Engineer: The target is a Rieske (2Fe-2S) protein from Flavobacteriaceae.

Target sequence: MNFRFQLNLNLPEYNDLQFPGNSYATYNHGVRGVVIYNINNQQYAAFELSDPNHPPSSCSGMTVNGVIASCGCDDNEYNVITGELVDGEGEYTMQPYRVQRSGDLLEVFN

Starting nanobody: QVQLVESGGGLVQPGGSLRLSCAASGSIDSFFIMGWYRQAPGKQRELVAHILNNGIKIYADSVKGRFTISRDNAKNTVYLQMNSLKPEDTAVYYCNERKLLPSPGVSSRVRFHKSWGQGTQVTVSS

Computed backbone of the complex, before any changes:
Amino acid sequence: MNFRFQLNLNLPEYNDLQFPGNSYATYNHGVRGVVIYNINNQQYAAFELSDPNHPPSSCSGMTVNGVIASCGCDDNEYNVITGELVDGEGEYTMQPYRVQRSGDLLEVFN
Amino acid sequence: QVQLVESGGGLVQPGGSLRLSCAASGSIDSFFIMGWYRQAPGKQRELVAHILNNGIKIYADSVKGRFTISRDNAKNTVYLQMNSLKPEDTAVYYCNERKLLPSPGVSSRVRFHKSWGQGTQVTVSS
């Protein structure tokens, strides 16, 4: 199943993604949302916000503060750069997405 | 191929302190993330701390306020200062580096080259 969307980084809502070290979360895409982190203006980390160690539910969409994604169902927290569990329990890391930047257009897909 | 060597482990009483070192065989300037992990017998390896190349530090909740990660690029070394040690901190501690790899082709996923040290034992016992 194809999953693909684009962000225009010139728009005020997305402009922070032009700066390395910033993250942006959207809940209009993916299973429970997508977080994107700007590594160096060429490469970006992107992950699904559905907690990989919890069945999908109304509370399993994670919220993002800085570089930490936190599950609403339990104490699971993840590093949004690597997808790794920082706290909590589970075997799985966050589901990664691919990102490609062309000029000021950022494309996120699976 | 970069090599990482941990040192500074040992036996310490509860409430004590240790400083772990992770010496790299080459420059750490290109390492995007350096981290410390630990594994106790019968448990999964867990993240203890990351330090990013921009200075952001991430800690597991169980060590916040007690452990501090730092790096010294001139010495190609990453440190973990461990204070107020508890028996629950007993584990083999591993350092890890992540170097950002170039994106291949027209579609890409962020990828890191990873290297691990051989580990250093920390034992907290009265």

Analyst: All structures and binding outcomes here are computed, not measured.

Engineer: The first mutant makes F32→W and V110→F in the binder. Both original residues touch target I39, and V110 also meets target A45. What happens?

Analyst: It ranks far worse than the start, with no reliable pose. Two larger rings may crowd the area around target I39, though neither edit is tested alone.

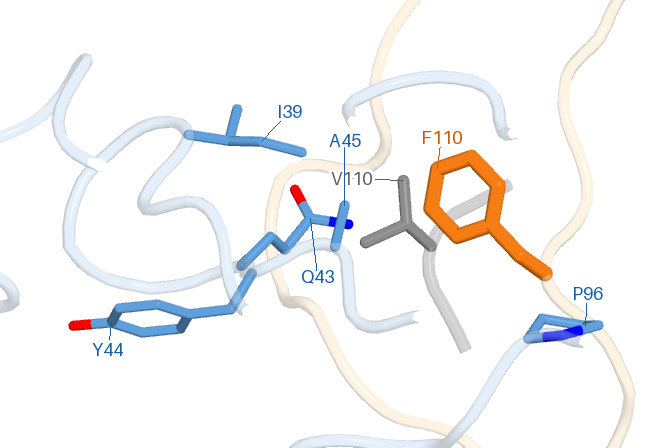
Binder V110→F overlaid on the earlier pose, with the old side chain gray, the new one orange, and target residues including I39 and A45 blue. Each close-up shows one of several predicted models, with close polar atoms joined by dashes; the text goes by what most predictions agree on, which may be fewer bonds.

Engineer: What about F32→Y, L52→M and S103→Q? Binder F32 rests on target I39, L52 sits on target I81, and S103 grazes target Q43.

Analyst: Predicted binding is much worse, and the binder cannot be placed with confidence. Perhaps the two target isoleucines accommodate an added hydroxyl or a longer, flexible chain poorly.

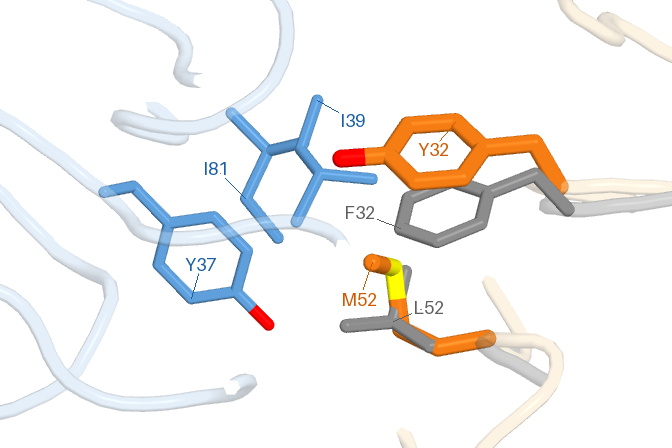
Binder F32→Y and L52→M, superimposed on the earlier pose near target Y37, I39 and I81.

Engineer: Suppose CDR3 takes S103→Y, S107→R and S108→Y. S107 contacts target F109, while S103 skims target Q43 and S108 skims target R98 and V99.

Analyst: That is expected to reduce affinity sharply, so the starting design stays. No dependable pose emerges. The loop may lack room for three large side chains, and target R98 could repel the new arginine.

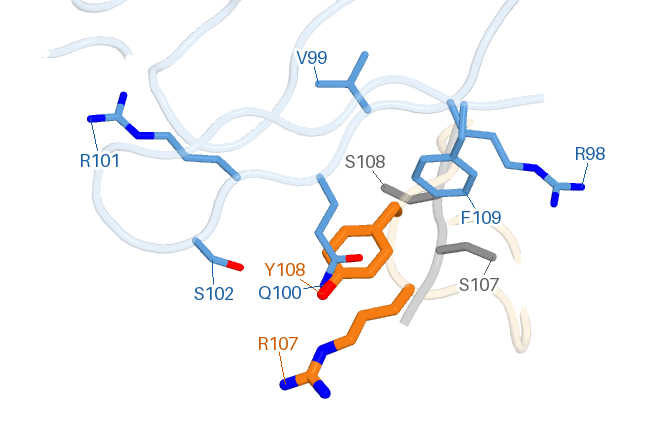
Binder S107→R and S108→Y on the earlier pose, beside target R98, V99, Q100 and F109.

Engineer: And S107→A, R109→I and V110→P? Binder S107 touches target F109, R109 lies against target P96 and R98, and V110 covers target I39 and A45.

Analyst: This ranks far better and becomes the best design so far. Each position keeps its neighbours and adds one: target Q100 for A107, target Y97 for I109, and target Y44 for P110. Removing a positive charge beside target R98 probably relieves repulsion, and proline may steady the loop, but the contributions cannot be separated.

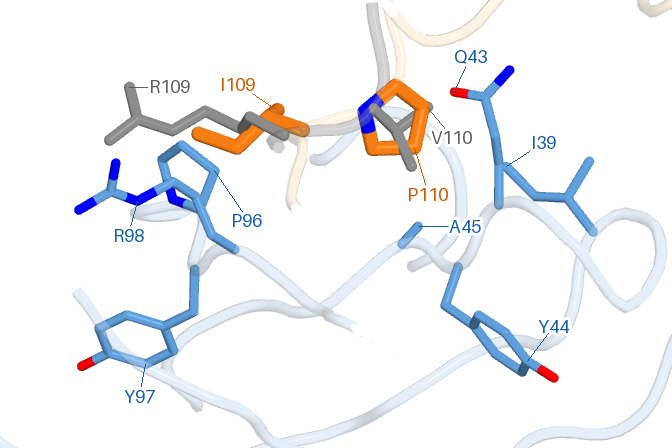
Binder R109→I and V110→P with target I39, Y44, A45, P96, Y97 and R98.

Engineer: From there, take F32→V, S103→N and P110→Y. Binder F32 now contacts target I39 and I81, S103 meets target Q43, and P110 sits against target I39, Y44 and A45.

Analyst: The modelled interaction gets much weaker. V32 no longer reaches target I81, while the other two keep their partners. Lost hydrophobic coverage or a looser loop without proline could be responsible.

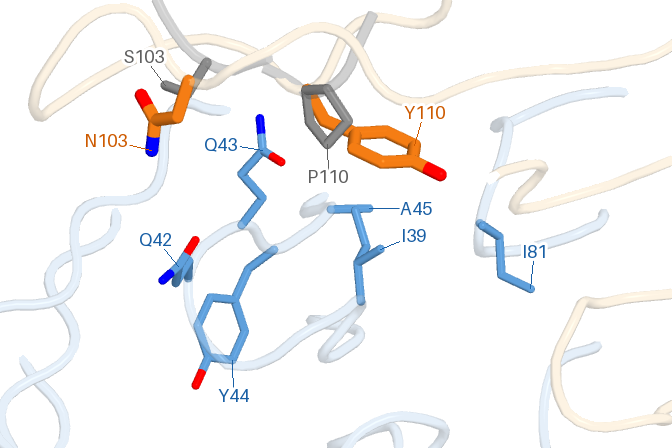
Binder P110→Y and S103→N near target I39, Q43, Y44 and A45.

Engineer: How do I58→N, L101→M and P102→S fare? Binder I58, in CDR2, touches target V67, N79 and V86. L101 makes a backbone hydrogen bond to target Q43, which P102 only brushes.

Analyst: They are predicted to be harmless, but are not kept. N58 only grazes target V67 and I68, while M101 retains the backbone bond, which needs no particular side chain. Hydrogen bonds to target E84 and N79 disappear, perhaps offset by a new backbone bond between binder L47 and target V86.

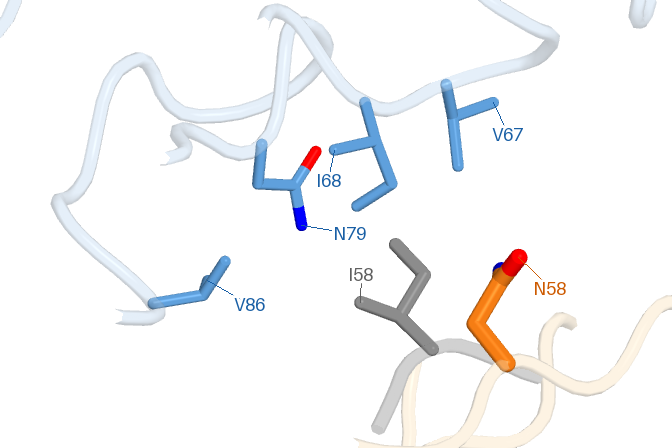
Binder I58→N beside target V67, I68, N79 and V86.

Engineer: Consider N53→S and S108→V. Binder N53 has no stable target contact, and S108 pairs its backbone with that of target V99.

Analyst: The mutant is predicted to bind better, and both edits carry forward. V108 keeps the pairing, and S53 still has no steady partner. Elsewhere, binder F31 replaces F32 on target I39 and I81, N54 gains a hydrogen bond to target Y37, and H50 loses one to target N79. Valine favors extended backbones, which may suit pairing with a target strand, though the rearranged contacts could matter too.

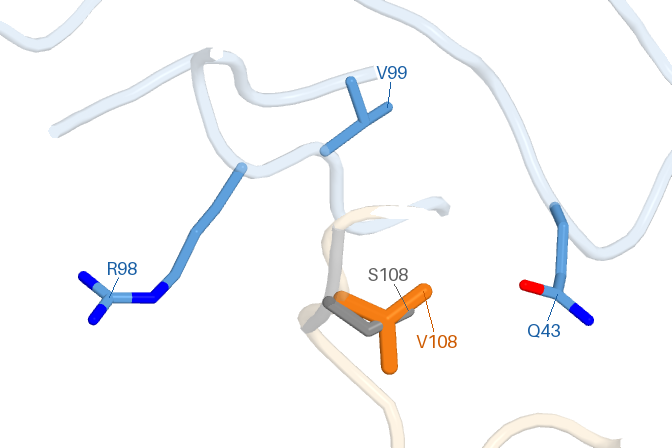
Binder S108→V alongside target Q43, R98 and V99.

Engineer: What follows from L52→W and P102→Q? Binder L52 leans on target I81, and P102 has slight contact with target Q43.

Analyst: It ranks worse than the best design so far. W52 spreads over target Y37, V67, N79 and I81, while Q102 has no lasting contact. The broader packing leaves the decline unexplained.

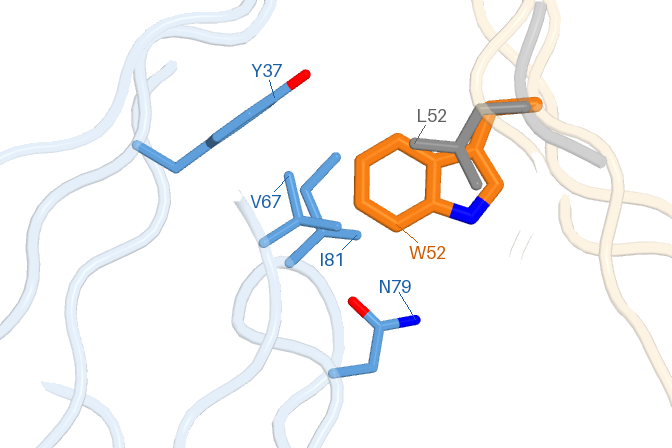
Binder L52→W with target Y37, V67, N79 and I81.

Engineer: Another mutant has F31→Y, I58→T and S103→V. Binder F31 covers target I39 and I81, I58 meets target V67, I68, N79 and V86, and S103 touches target Q43.

Analyst: Expected affinity falls steeply, and there is no trustworthy pose. Adding hydroxyls at two largely hydrophobic patches may be costly. Since position 58 tolerates asparagine in an earlier mutant, polarity there is an incomplete explanation.

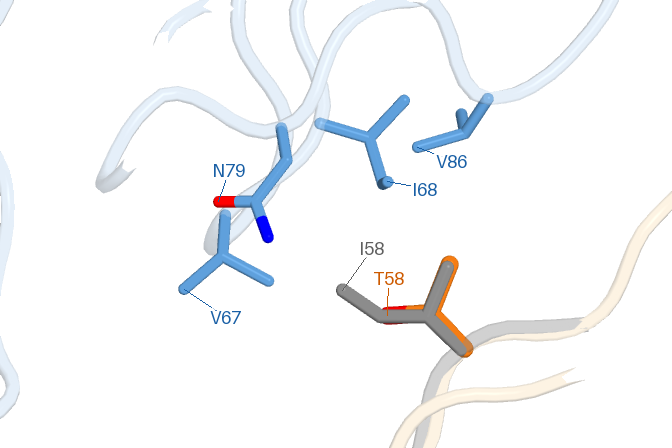
Binder I58→T placed on the earlier pose, near target V67, I68, N79 and V86.

Engineer: What of L100→F and F112→R in CDR3? L100 nestles against target I39 and Q43, and F112 lightly touches target I81 and T82.

Analyst: The pair is predicted to be very harmful and yields no convincing pose. A rigid ring may not fit where leucine does, or arginine may be poorly solvated beside target I81.

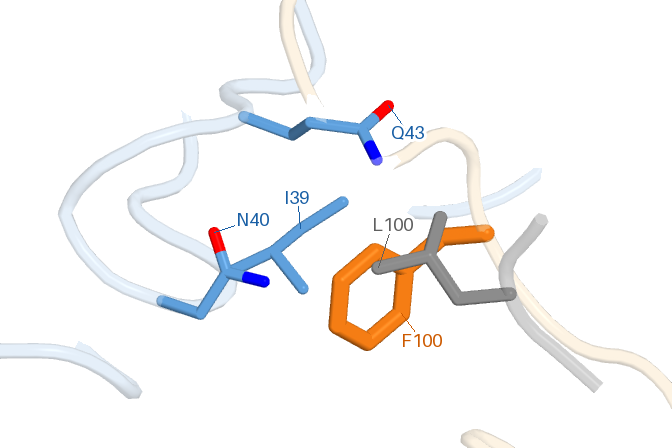
Binder L100→F overlaid on the earlier pose by target I39, N40 and Q43.

Engineer: And S103→T with P110→Q? Binder S103 contacts target Q43, and P110 rests on target I39, Y44 and A45.

Analyst: This ranks far worse. Both new residues hydrogen-bond to target Q43, and Q110 also bonds to the backbone of target Y44, but it leaves target I39 and A45. The polar bonds apparently cannot replace proline's nonpolar fit or rigidity. Rigidity would also fit the earlier tyrosine result.

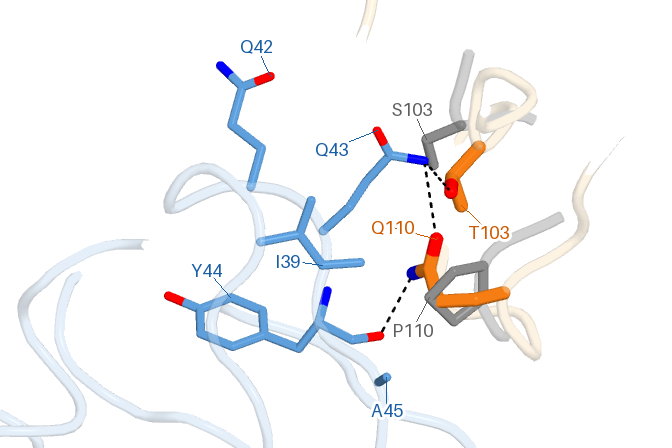
Binder P110→Q and S103→T among target I39, Q43, Y44 and A45.

Engineer: Take Y59→R, V106→T and F112→I. Binder V106 lies on target Q100, while Y59 skims target D87 and F112 skims target I81 and T82.

Analyst: Modelled binding weakens greatly. R59 and T106 keep those contacts, but I112 has no steady partner, and binder A107 comes away from target Q100 and F109. That suggests a shift in CDR3, with no single edit clearly responsible.

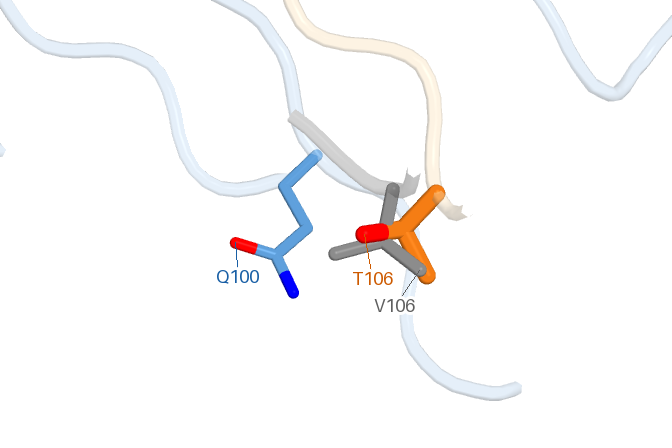
Binder V106→T next to target Q100.

Engineer: How about N54→S and F112→D? Binder N54 hydrogen-bonds to target Y37, and F112 sits at the edge of target I81 and T82.

Analyst: The mutant is predicted to bind far worse, and its placement is uncertain. Serine may be too short for the bond. Every mutant replacing F112 also fares badly, hinting that its ring supports the loop, although other edits always accompany it.

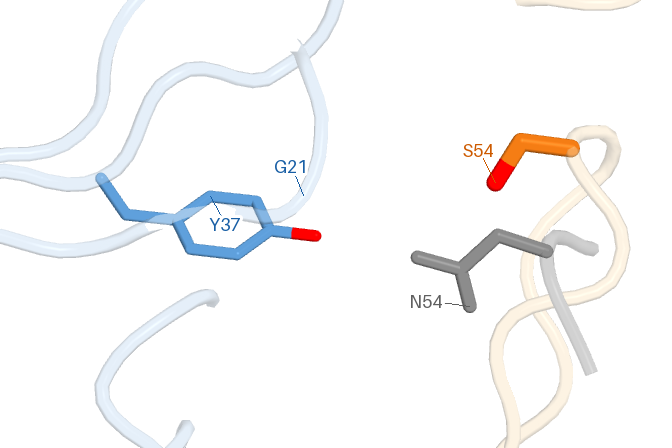
Binder N54→S near target G21 and Y37.

Engineer: Suppose the binder takes R98→F, L101→D and I109→F. Its R98 forms a salt bridge with target E84, L101 has the backbone bond to target Q43, and I109 contacts target P96, Y97 and R98.

Analyst: The ranking is essentially unchanged, so the best design so far stands. Binder F98 lies against target T82 and E84, and the other two positions keep their contacts. The new packing may compensate for losing both the salt bridge and binder Y37's hydrogen bond to target E84.

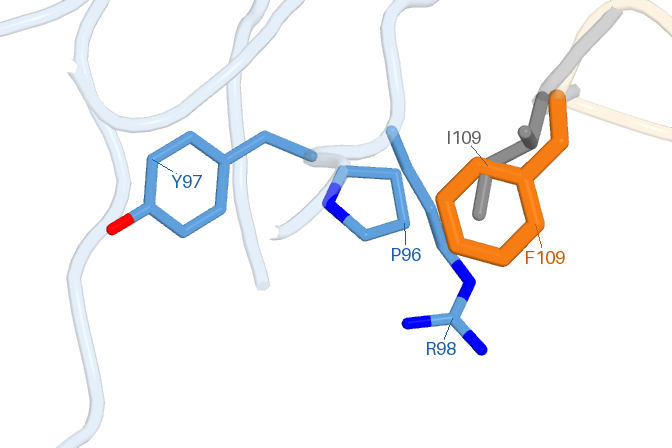
Binder I109→F against target P96, Y97 and R98.

Engineer: What do L52→P and N54→S do in CDR2? L52 touches target I81, and N54 bonds to target Y37.

Analyst: They are expected to reduce affinity. P52 still meets target I81, but S54 only brushes target G21 and Y37. Binder F31 leaves target I39 and I81, and I56 leaves target V67. Proline may reshape the loop at a cost that new contacts, such as binder F32 on target I39, do not repay.

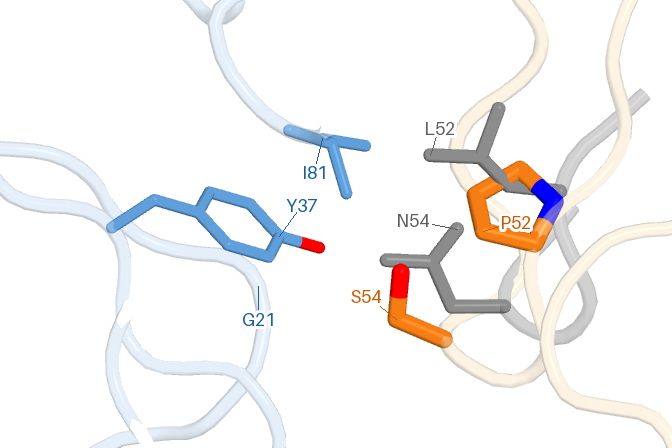
Binder L52→P and N54→S with target G21, Y37 and I81.

Engineer: And F31→L, I56→M and P102→S? Binder F31 spans target I39 and I81, I56 touches target V67, and P102 grazes target Q43.

Analyst: The modelled interaction gets far weaker. M56 and S102 keep their partners, but L31 makes no stable contact, and binder N54 loses its bond to target Y37. Losing the aromatic ring is a plausible cause, as leucine has less reach.

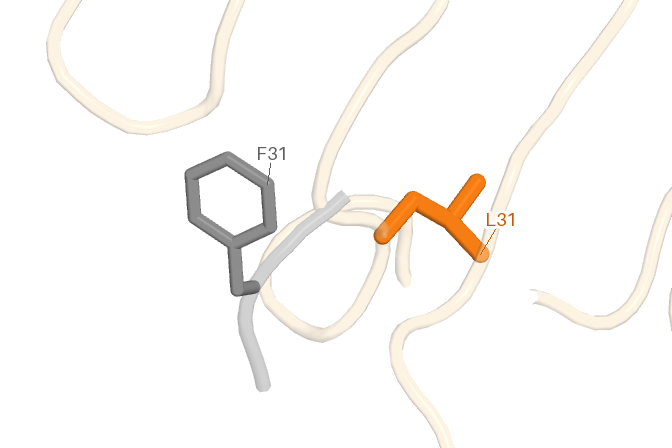
Binder F31→L, with the old binder laid onto the new pose and no target residue close enough to draw.

Engineer: What about S30→G, R98→K and K114→D? Binder S30 has no steady target contact, while binder R98 and K114 both form salt bridges with target E84.

Analyst: Together they are predicted to be helpful, and they are kept. K98 only skims target T82 and E84, and neither G30 nor D114 has a stable partner. With both salt bridges gone, the contacts do not explain the gain.

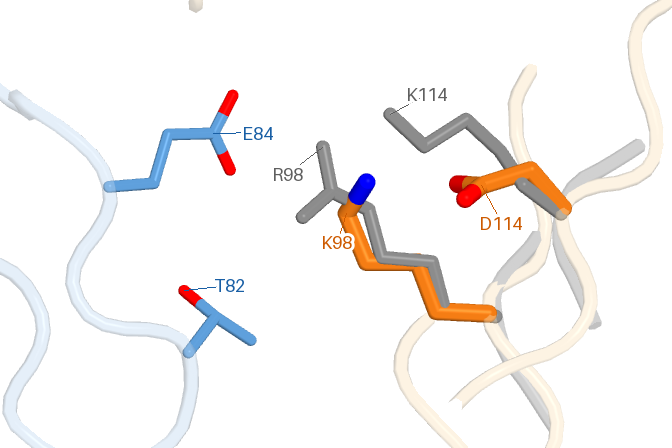
Binder R98→K and K114→D near target T82 and E84.

Engineer: How does S103→P with R111→A compare? Binder S103 rests on target Q43, which R111 touches only lightly.

Analyst: Predicted binding stays about the same, and the edits are not adopted. P103 contacts target Q42 and Q43, A111 still grazes target Q43, and binder A107 loses target Q100. These small changes may cancel.

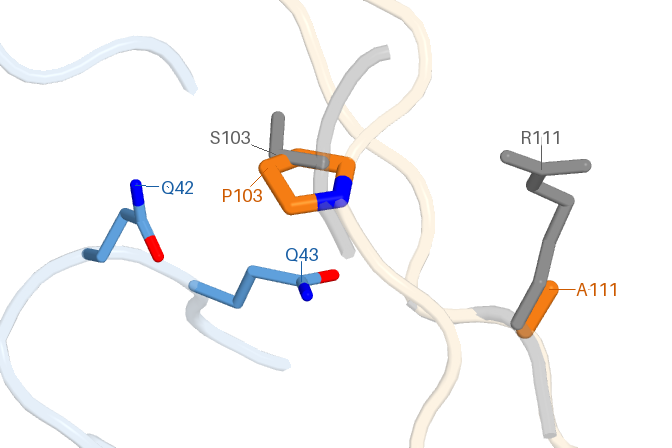
Binder S103→P and R111→A beside target Q42 and Q43.

Engineer: Which design is best overall?

Analyst: The one carrying S30→G, N53→S, R98→K, S107→A, S108→V, R109→I, V110→P and K114→D. It ranks far better than the start and has a confidently predicted interface.

Final sequence: QVQLVESGGGLVQPGGSLRLSCAASGSIDGFFIMGWYRQAPGKQRELVAHILSNGIKIYADSVKGRFTISRDNAKNTVYLQMNSLKPEDTAVYYCNEKKLLPSPGVAVIPRFHDSWGQGTQVTVSS

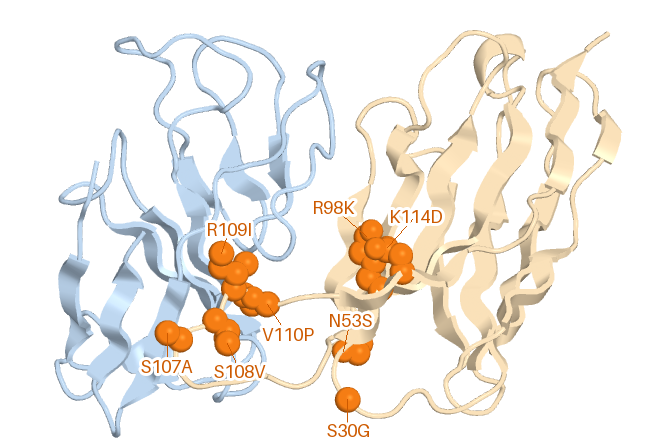
The whole final complex, with the target pale blue, the binder pale orange, and side chains that differ from the start as orange spheres.

Engineer: So what does this target want from a binder?

Analyst: The predictions favor a nonpolar CDR3 stretch: V106 and a small A107 by target Q100, V108 pairing backbones with target V99, an uncharged hydrophobic residue at 109 over target P96 to R98, and P110 against target I39, Y44 and A45. They also favor covering target I39 and I81 with binder F31, L52 and L100, and keeping binder N54 and F112. Binder I56 and I58 cover target V67, while framework Y37 and L47 meet target E84 and V86, respectively.

Binder position 101 tolerates different side chains, and salt bridges to target E84 appear dispensable. The predictions argue against positive charge beside target R98, larger rings around target I39 and I81, and trading nonpolar packing for hydrogen bonds. Because the edits all come in groups, each preference at a single position remains an inference.